Designing a helical minibinder against Aquificota YbeY

This site on the endoribonuclease YbeY, from Aquificota, posed a problem of mixed chemistry. Aliphatic and aromatic side chains lay among charged ones, spread over strands, helices and a proline-rich loop, so a binder faced both greasy patches and polar groups that are costly to strip of water.

Target sequence: MNRILINKELGDRSITKKFVKEAVEKILEHLNIDNVEISITLTDDSTIKEINRQWRGKDKPTDVLSFPIDEKPPKYRYRILGDVVISLPYAKKQAEEIGLPYREEIIRLLIHGILHLLGYDHERSEKEAQVMFSLQDEIFENIRSYFSRTTQT

Starting binder, a 63-residue helical design: DKAEIFLASVRILEMFLKKSGSKEYIPPIEELRKALKDGDYDPEDLKVYFKARRILRRYFFSK

In silico complex, binder last:
């Protein structure tokens, strides 16, 4: 069992806490990961821009930020993987630009953010980038198929 | 580097905890920011971070 803490700062009816929780659970299940704690923050462009500026020294919006902690407190069942921050309006605009359904773009960003929490990287080497993107695509196809089946029932 | 990640995480924890209506989180977060300001990181700082994280869980799982 995993602990998924969701802070939704925007009233967006298509991206519910339930949807995000289920998506994250499926991602972790695919990765065979258990007994972890993750926080997910769903926010706006101005907030993610401020966080990005303070951490990376960039003062502009982005789609997703990941803060890998990877620590296990004494006498606590769960390993703290870290925190993921997503801008919903940025993701919505990006989904439109690439022709992807908005909910699927959120799934894609969740996968990307979680893989970064696990230590995957796409900037250090081409081999590591290929591994990460290949795994990201595999998970994405599995998850989108799951949600496609639930809409038919 | 790790200190910067913890500082960013602390900022995110604050966003959650401002909704609680409680100010219990403020002293441990202030303590952690001061300890990490110079980029140093030791096991005692990790304990303070775990305390801040425990306050977050208490808020979300005490409902």
């Amino acid at each position: 069992m995993n602990r998924i803490l969701i802070n939704k700062e925007l009233g967006d009816r298509s991206i519910t806490k339930k949807f995000v929780k289920e998506a994250v659970e499926k991602i972790l299940e695919h990765l065979n990961i258990d007994n972890v704690e993750i926080s997910i923050t769903l926010t706006d462009d101005s907030t993610i821009k401020e966080i990005n500026r303070q951490w990376r020294g960039k003062d502009k919006p982005t789609d997703v930020l990941s803060f890998p902690i990877d620590e296990k407190p004494p006498k606590y069942r769960y390993r703290i993987l870290g925190d993921v921050v997503i801008s919903l309006p940025y993701a919505k605009k990006q989904a439109e630009e690439i022709g992807l359904p908005y909910r699927e773009e959120i799934i894609r960003l969740l996968i990307h953010g979680i893989l970064h929490l696990l230590g995957y990287d796409h900037e250090r080497s081409e081999k590591e980038a290929q591994v990460m993107f290949s795994l990201q695509d595999e998970i994405f196809e599995n998850i989108r198929s799951y949600f496609s089946r639930t809409t038919q029932t | 580097d790790k200190a910067e990640i913890f500082l960013a995480s602390v900022r995110i924890l604050e966003m959650f905890l401002k909704k609680s209506g409680s100010k219990e989180y403020i002293p441990p977060i202030e303590e952690l920011r001061k300890a990490l300001k110079d980029g140093d990181y030791d096991p005692e700082d990790l304990k303070v971070y775990f305390k801040a994280r425990r306050i977050l869980r208490r808020y979300f799982f005490s409902k």

All structures and outcomes here were computed from modelled complexes, and none was measured. Each step mutated the working design, the best binder up to that point.

1. With K19E+F50M+R53F, the complex was predicted to form far less readily. No reliable placement emerged. In helix 3, binder Arg53 had paired with target Glu37 and Asp83, and Phe50 had lain against the target's Glu71–Pro74 loop and Ile80; in helix 1, Lys19 had hydrogen-bonded to target Asn7. Putting an uncharged ring beside those carboxylates was a plausible cost, though not an isolated one.

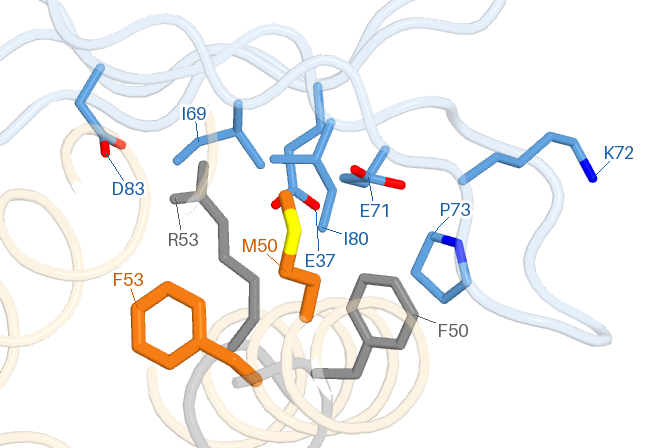
R53F and F50M near target Glu37, Glu71, Pro73 and Asp83, with old side chains gray, new ones orange and target residues blue. Only one of the repeated predictions is pictured each time, with dashes for its possible hydrogen bonds; the text follows the consensus of the predictions, so the two can differ.

2. According to the prediction, R11I+F16L made the binder much worse at holding the target. Binder Arg11 had formed a salt bridge with target Glu50, while Phe16 had covered target Leu5, Ile6, Asn7 and Ser39. Leucine may have been too small for that surface, but the variant's position was too uncertain to tell.

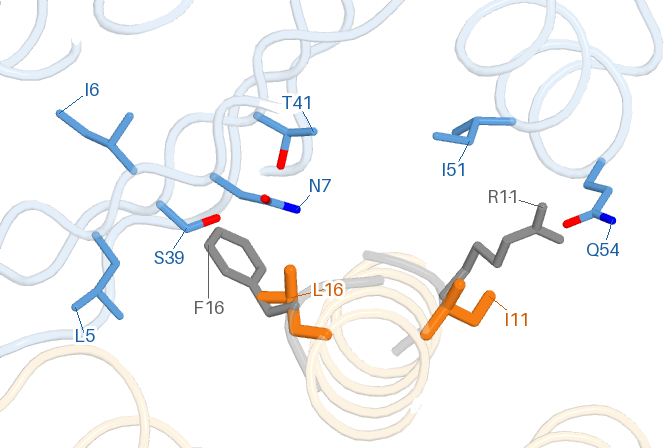
F16L and R11I near target Leu5, Asn7, Ser39 and Ile51.

3. For R11V+F61T, the takeaway was poorer predicted binding. Binder Val11 gave up the bridge to target Glu50 and only grazed Trp55. Binder Thr61 merely brushed target Leu5, where phenylalanine had engaged both Leu5 and Arg3. Binder Phe16 also left Leu5, so despite new contacts elsewhere, thinner coverage of this strand may have mattered.

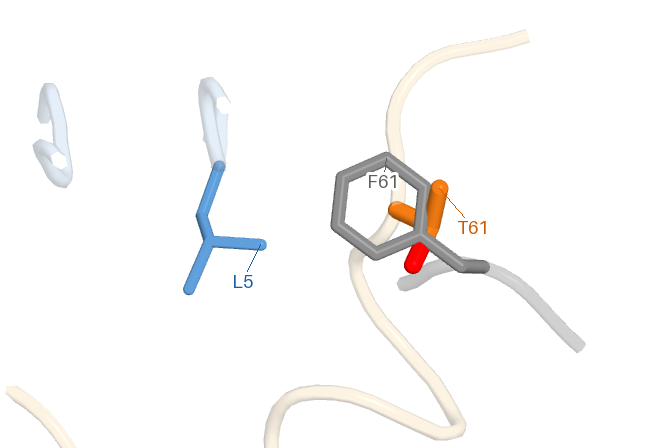
F61T beside target Leu5.

4. Predicted affinity for K2F+F6S+F50H fell steeply. The model could not settle on a complex. All these positions had faced one target loop: binder Lys2 bonded to the Ile69 backbone and paired with Glu71, Phe6 touched Ile69, and Phe50 covered Glu71–Pro74. Removing a charge and making the ring positions more polar probably loosened that grip.

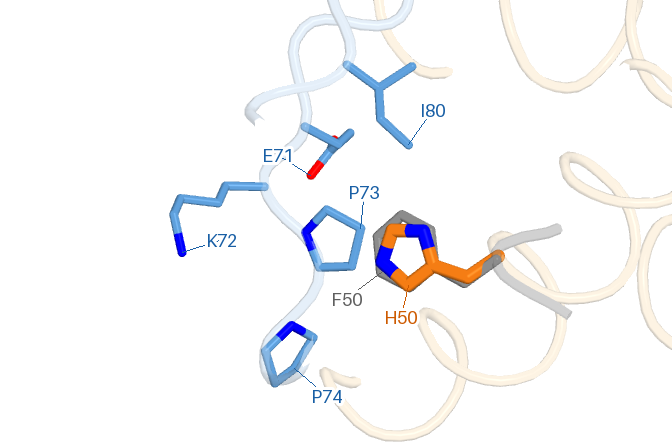
F50H beside target Glu71–Pro74 and Ile80.

5. The binder bearing I5F+S9N+Y49V fell far short of the working design in the prediction. Binder Ile5 had nestled against target Trp55, Phe67 and Pro68, Ser9 had hydrogen-bonded to Asp83, and Tyr49 had rested on Ile69. Larger side chains on helix 1 could have crowded the interface, although no trustworthy structure showed this.

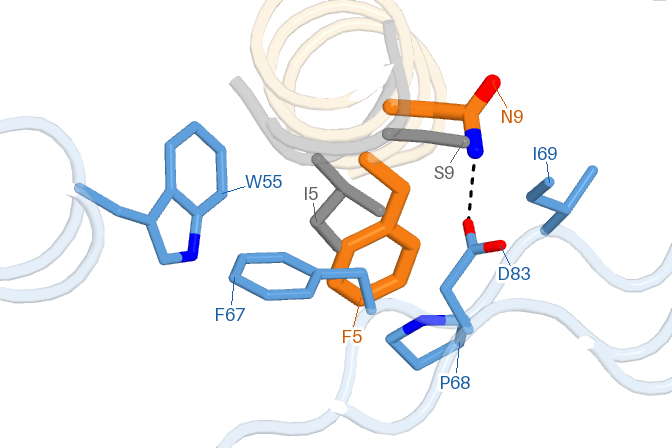
I5F and S9N near target Trp55, Phe67, Pro68 and Asp83.

6. After K2A+A8E, the modelled complex formed much less readily. It had no dependable geometry. Alanine could not reproduce binder Lys2's polar bonds to target Ile69 and Glu71. Binder Ala8 had sat against target Trp55 and Phe67, where a glutamate would presumably bury both bulk and charge.

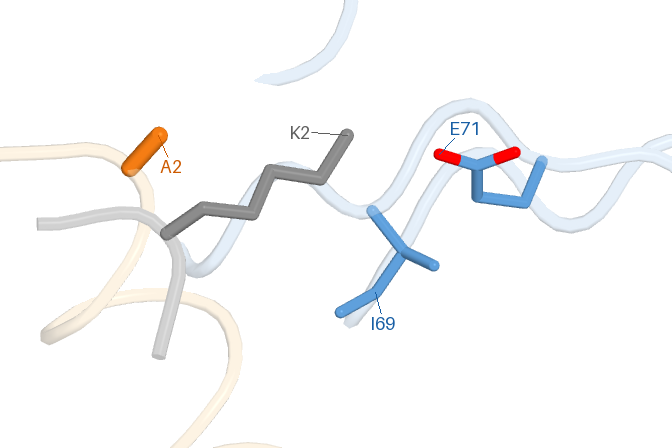
K2A near target Ile69 and Glu71.

7. The prediction had S9N+F50L+F61Y holding the target far less well. Docking was again uncertain. Binder Ser9's hydroxyl, the partner of target Asp83, became a larger amide; Phe50 lost the flat ring that had suited the target's prolines; and Phe61 gained a hydroxyl near target Arg3 and Leu5. Their effects could not be separated.

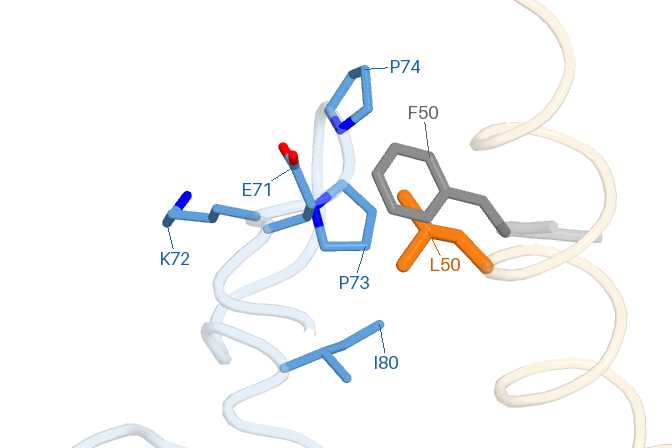
F50L beside target Glu71–Pro74 and Ile80.

8. The upshot of L46M+R57M+F61H was weaker predicted binding. Binder Met46 touched target Glu71 as leucine had. Met57 exchanged arginine's bonds to target Glu37 and Tyr76 for packing against Arg3 and Leu5, also removing a positive charge near Arg3. Binder His61 made no lasting contact, so disengagement of the helix end was one possible cause.

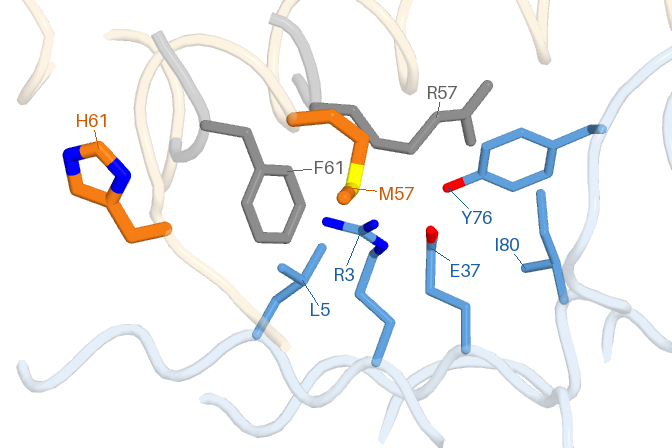
R57M and F61H near target Arg3, Leu5, Glu37 and Tyr76.

9. Computed affinity dropped sharply with S9K+K19F+F50Y. No credible binding mode remained. Lysine at binder position 9 might have complemented target Asp83 in charge, but was perhaps too long for serine's place. Binder Phe19 could not hydrogen-bond to target Asn7, and Tyr50 added a hydroxyl to the ring facing the target loop.

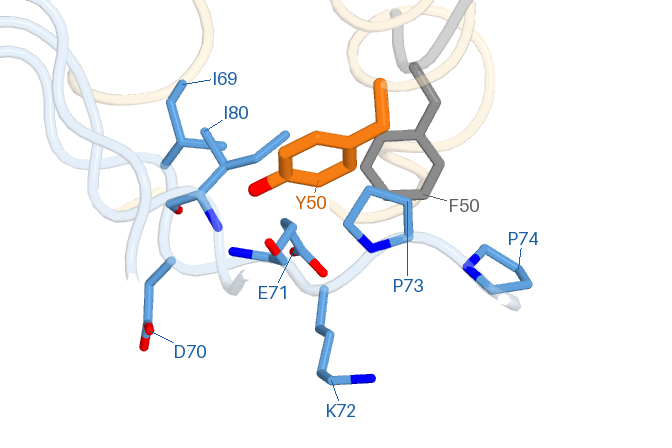
F50Y beside target Ile69–Pro74 and Ile80.

10. The S9L+R11P+I12K variant badly underperformed the working design in the model. Its placement was unresolved. Leucine removed the binder hydroxyl bonded to target Asp83, proline replaced the partner of Glu50 and probably distorted helix 1, and lysine put a charge where binder Ile12 had met target Phe67, Asp83 and Val85.

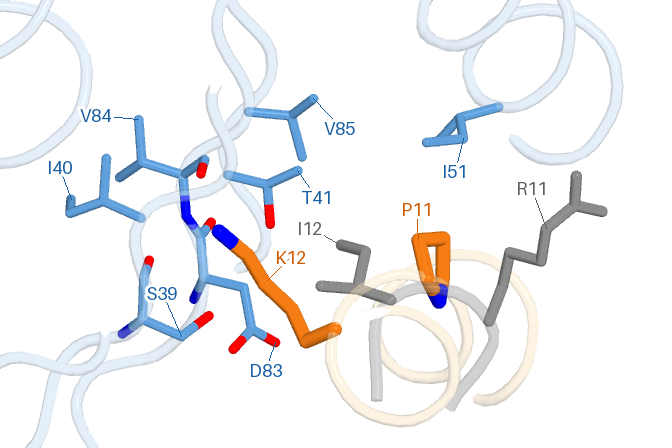
I12K and R11P near target Thr41, Ile51, Asp83 and Val85.

11. With K2Q+E4N+F16R, complex formation was expected to be far poorer. The model offered no firm arrangement. Binder Gln2 lacked the charge to pair with target Glu71, while Glu4 had only skimmed Trp55. Arginine seemed an awkward substitute for binder Phe16 over target Leu5 and Ile6.

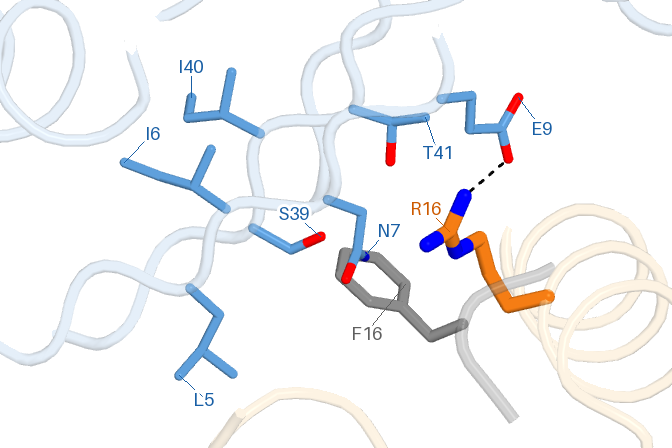
F16R beside target Leu5, Asn7, Glu9 and Ser39.

12. By prediction, A8R+K19T greatly weakened the binder's hold. Again the complex was ill-defined. Threonine was probably too short for binder Lys19's bond to target Asn7. Both charges had now fared badly at binder position 8, albeit alongside other mutations, suggesting little room against target Trp55 and Phe67. The starting binder remained the working design.

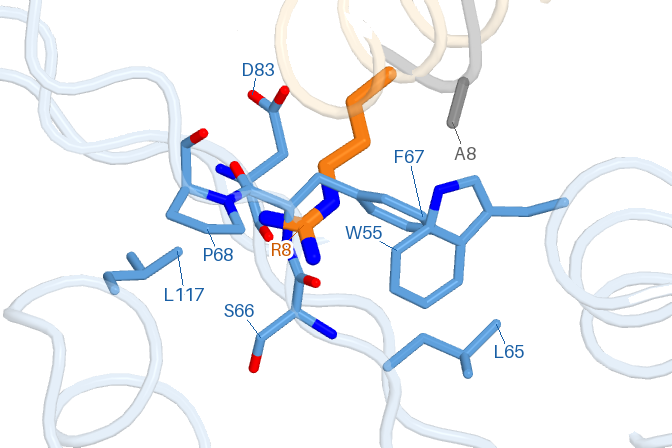
A8R near target Trp55, Phe67 and Pro68.

13. For I5N+K19R+F61E, the result was a large gain in predicted binding. Binder Asn5 kept isoleucine's contacts with target Phe67 and Pro68 and added a hydrogen bond to the Pro68 backbone, while binder Leu7 took up contact with Trp55. Binder Arg19 bonded to target Thr47 instead of Asn7. Binder Glu61 still touched target Leu5 and now paired with Arg3. These polar matches apparently outweighed the loss of binder Arg11's bridge to target Glu50, though none was tested alone. This became the working design.

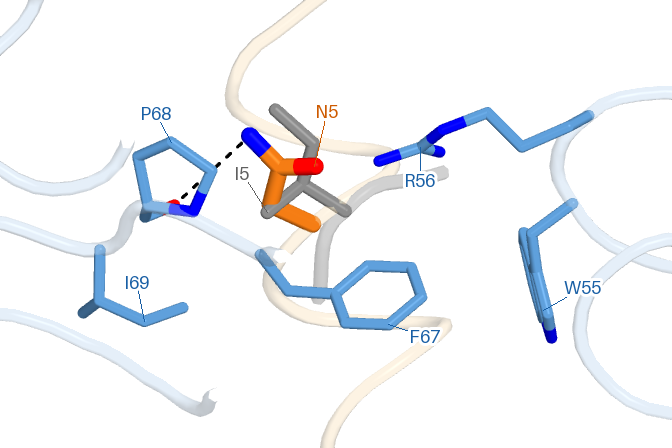
I5N near target Trp55, Phe67 and Pro68.

14. Predicted affinity rose with F6M+R11I. Binder Met6 stayed on target Ile69 but let go of Glu71. Binder Arg11, by now simply lying on target Trp55, became an isoleucine touching both Gln54 and Trp55, plausibly a better use of an unpaired position. Binder Lys2 lost its backbone bond to target Ile69. R11I had also appeared in step 2, so either F16L or the different background probably explained that loss. Both mutations were kept.

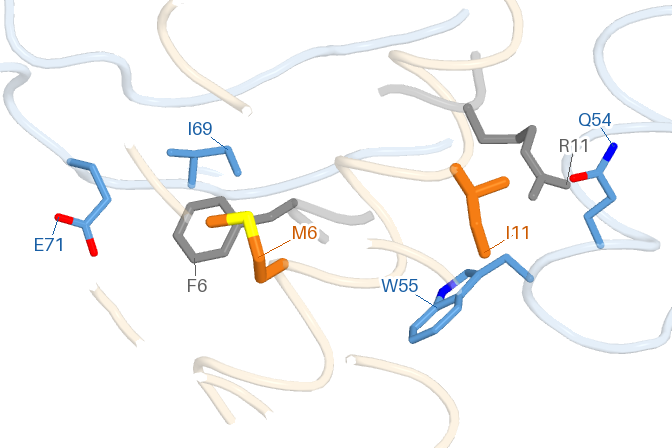
R11I and F6M near target Gln54, Trp55, Ile69 and Glu71.

15. The binder bearing A8G+K37R+R57M outperformed the working design in the prediction. Binder Gly8 scarcely met target Trp55 and Phe67, but may have let helix 1 settle closer: binder Glu4 gained a backbone hydrogen bond to Trp55, Ser9 bonded again to Asp83, and Ile11 reached Ile51. In helix 2, binder Arg37 bonded to the target's Gln54 backbone, where lysine had made no steady contact. Binder Met57 lay on target Leu5 and Ser39, giving up bonds to Glu37 and Tyr76 but ending the like-charge approach to Arg3. Unlike in step 8, it had Glu61 nearby. All three were carried forward.

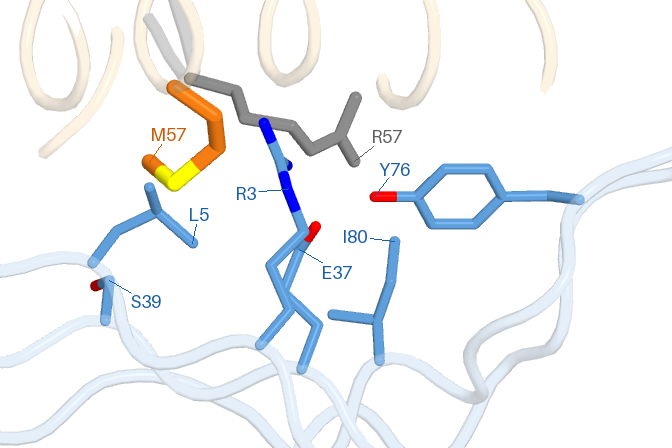
R57M near target Arg3, Leu5, Glu37 and Ser39.

16. With I12L+R19E, the complex was predicted to form less readily. Binder Leu12 kept target Asp83 and Val85 but lost Phe67. Binder Arg19 had by then paired with target Glu9 as well as bonding to Thr47; glutamate lost both and set acid beside acid. Either change could have contributed, and neither was kept.

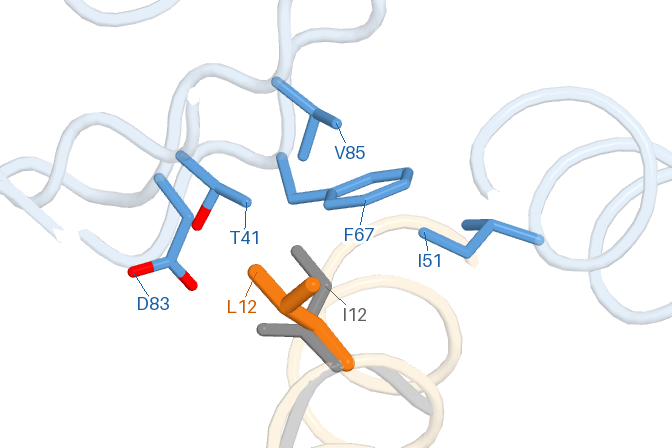
I12L near target Phe67, Asp83 and Val85.

17. According to the prediction, Y49T+R53Y left the binder far worse at holding the target. Binder Thr49 no longer reached target Ile69, and Tyr53 replaced none of arginine's contacts with Glu37, Asp83 and Ile80. The binder shifted, and its Leu46 and Phe50 slipped off target Glu71, suggesting that helix 3 had lost an anchor.

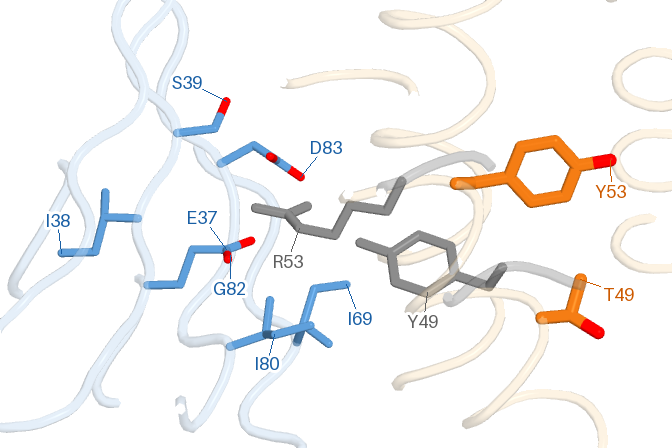
R53Y and Y49T near target Glu37, Ile69, Ile80 and Asp83.

The best design was that of step 15, carrying I5N+F6M+A8G+R11I+K19R+K37R+R57M+F61E. Its interface was confidently modelled, and it was predicted to bind far better than the start.

Final sequence: DKAENMLGSVIILEMFLKRSGSKEYIPPIEELRKALRDGDYDPEDLKVYFKARRILMRYFESK

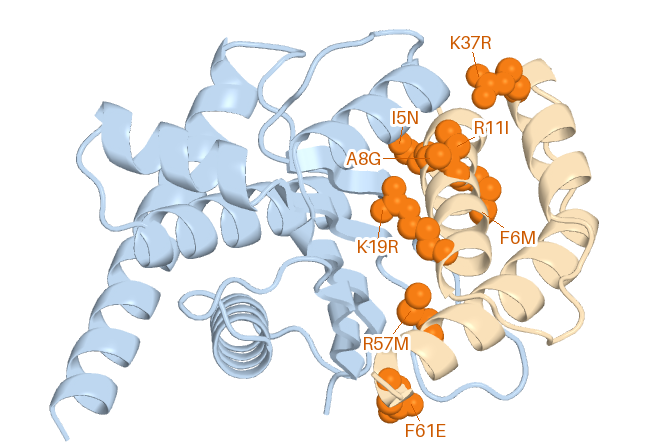
The final complex, with the target pale blue, the binder pale orange and side chains that differ from the start as orange spheres.

The predictions favored a close-fitting helix 1, with small residues at binder positions 8 and 9, the latter a serine for target Asp83. Around them they favored nonpolar side chains: Ile11 on target Ile51 and Trp55, Ile12 on Phe67 and Val85, and Phe16 near Thr41 and Thr47. On helix 3, they favored Tyr49 against target Ile69, Phe50 against the proline-rich loop, Met57 on Leu5, and Arg53 between Glu37 and Asp83.

At the edges, the preferred designs matched charges, pairing binder Lys2 with target Glu71, Arg19 with Glu9 and Glu61 with Arg3, and had Asn5 at target Pro68 and Arg37 at the Gln54 backbone. The predictions disfavored variants with bulk at binder positions 8 or 9, charge at 12 or 16, an acid at 19, proline within helix 1, or replacements for Phe50 or Arg53. Since mutations always came in groups, each single-position preference remained an inference.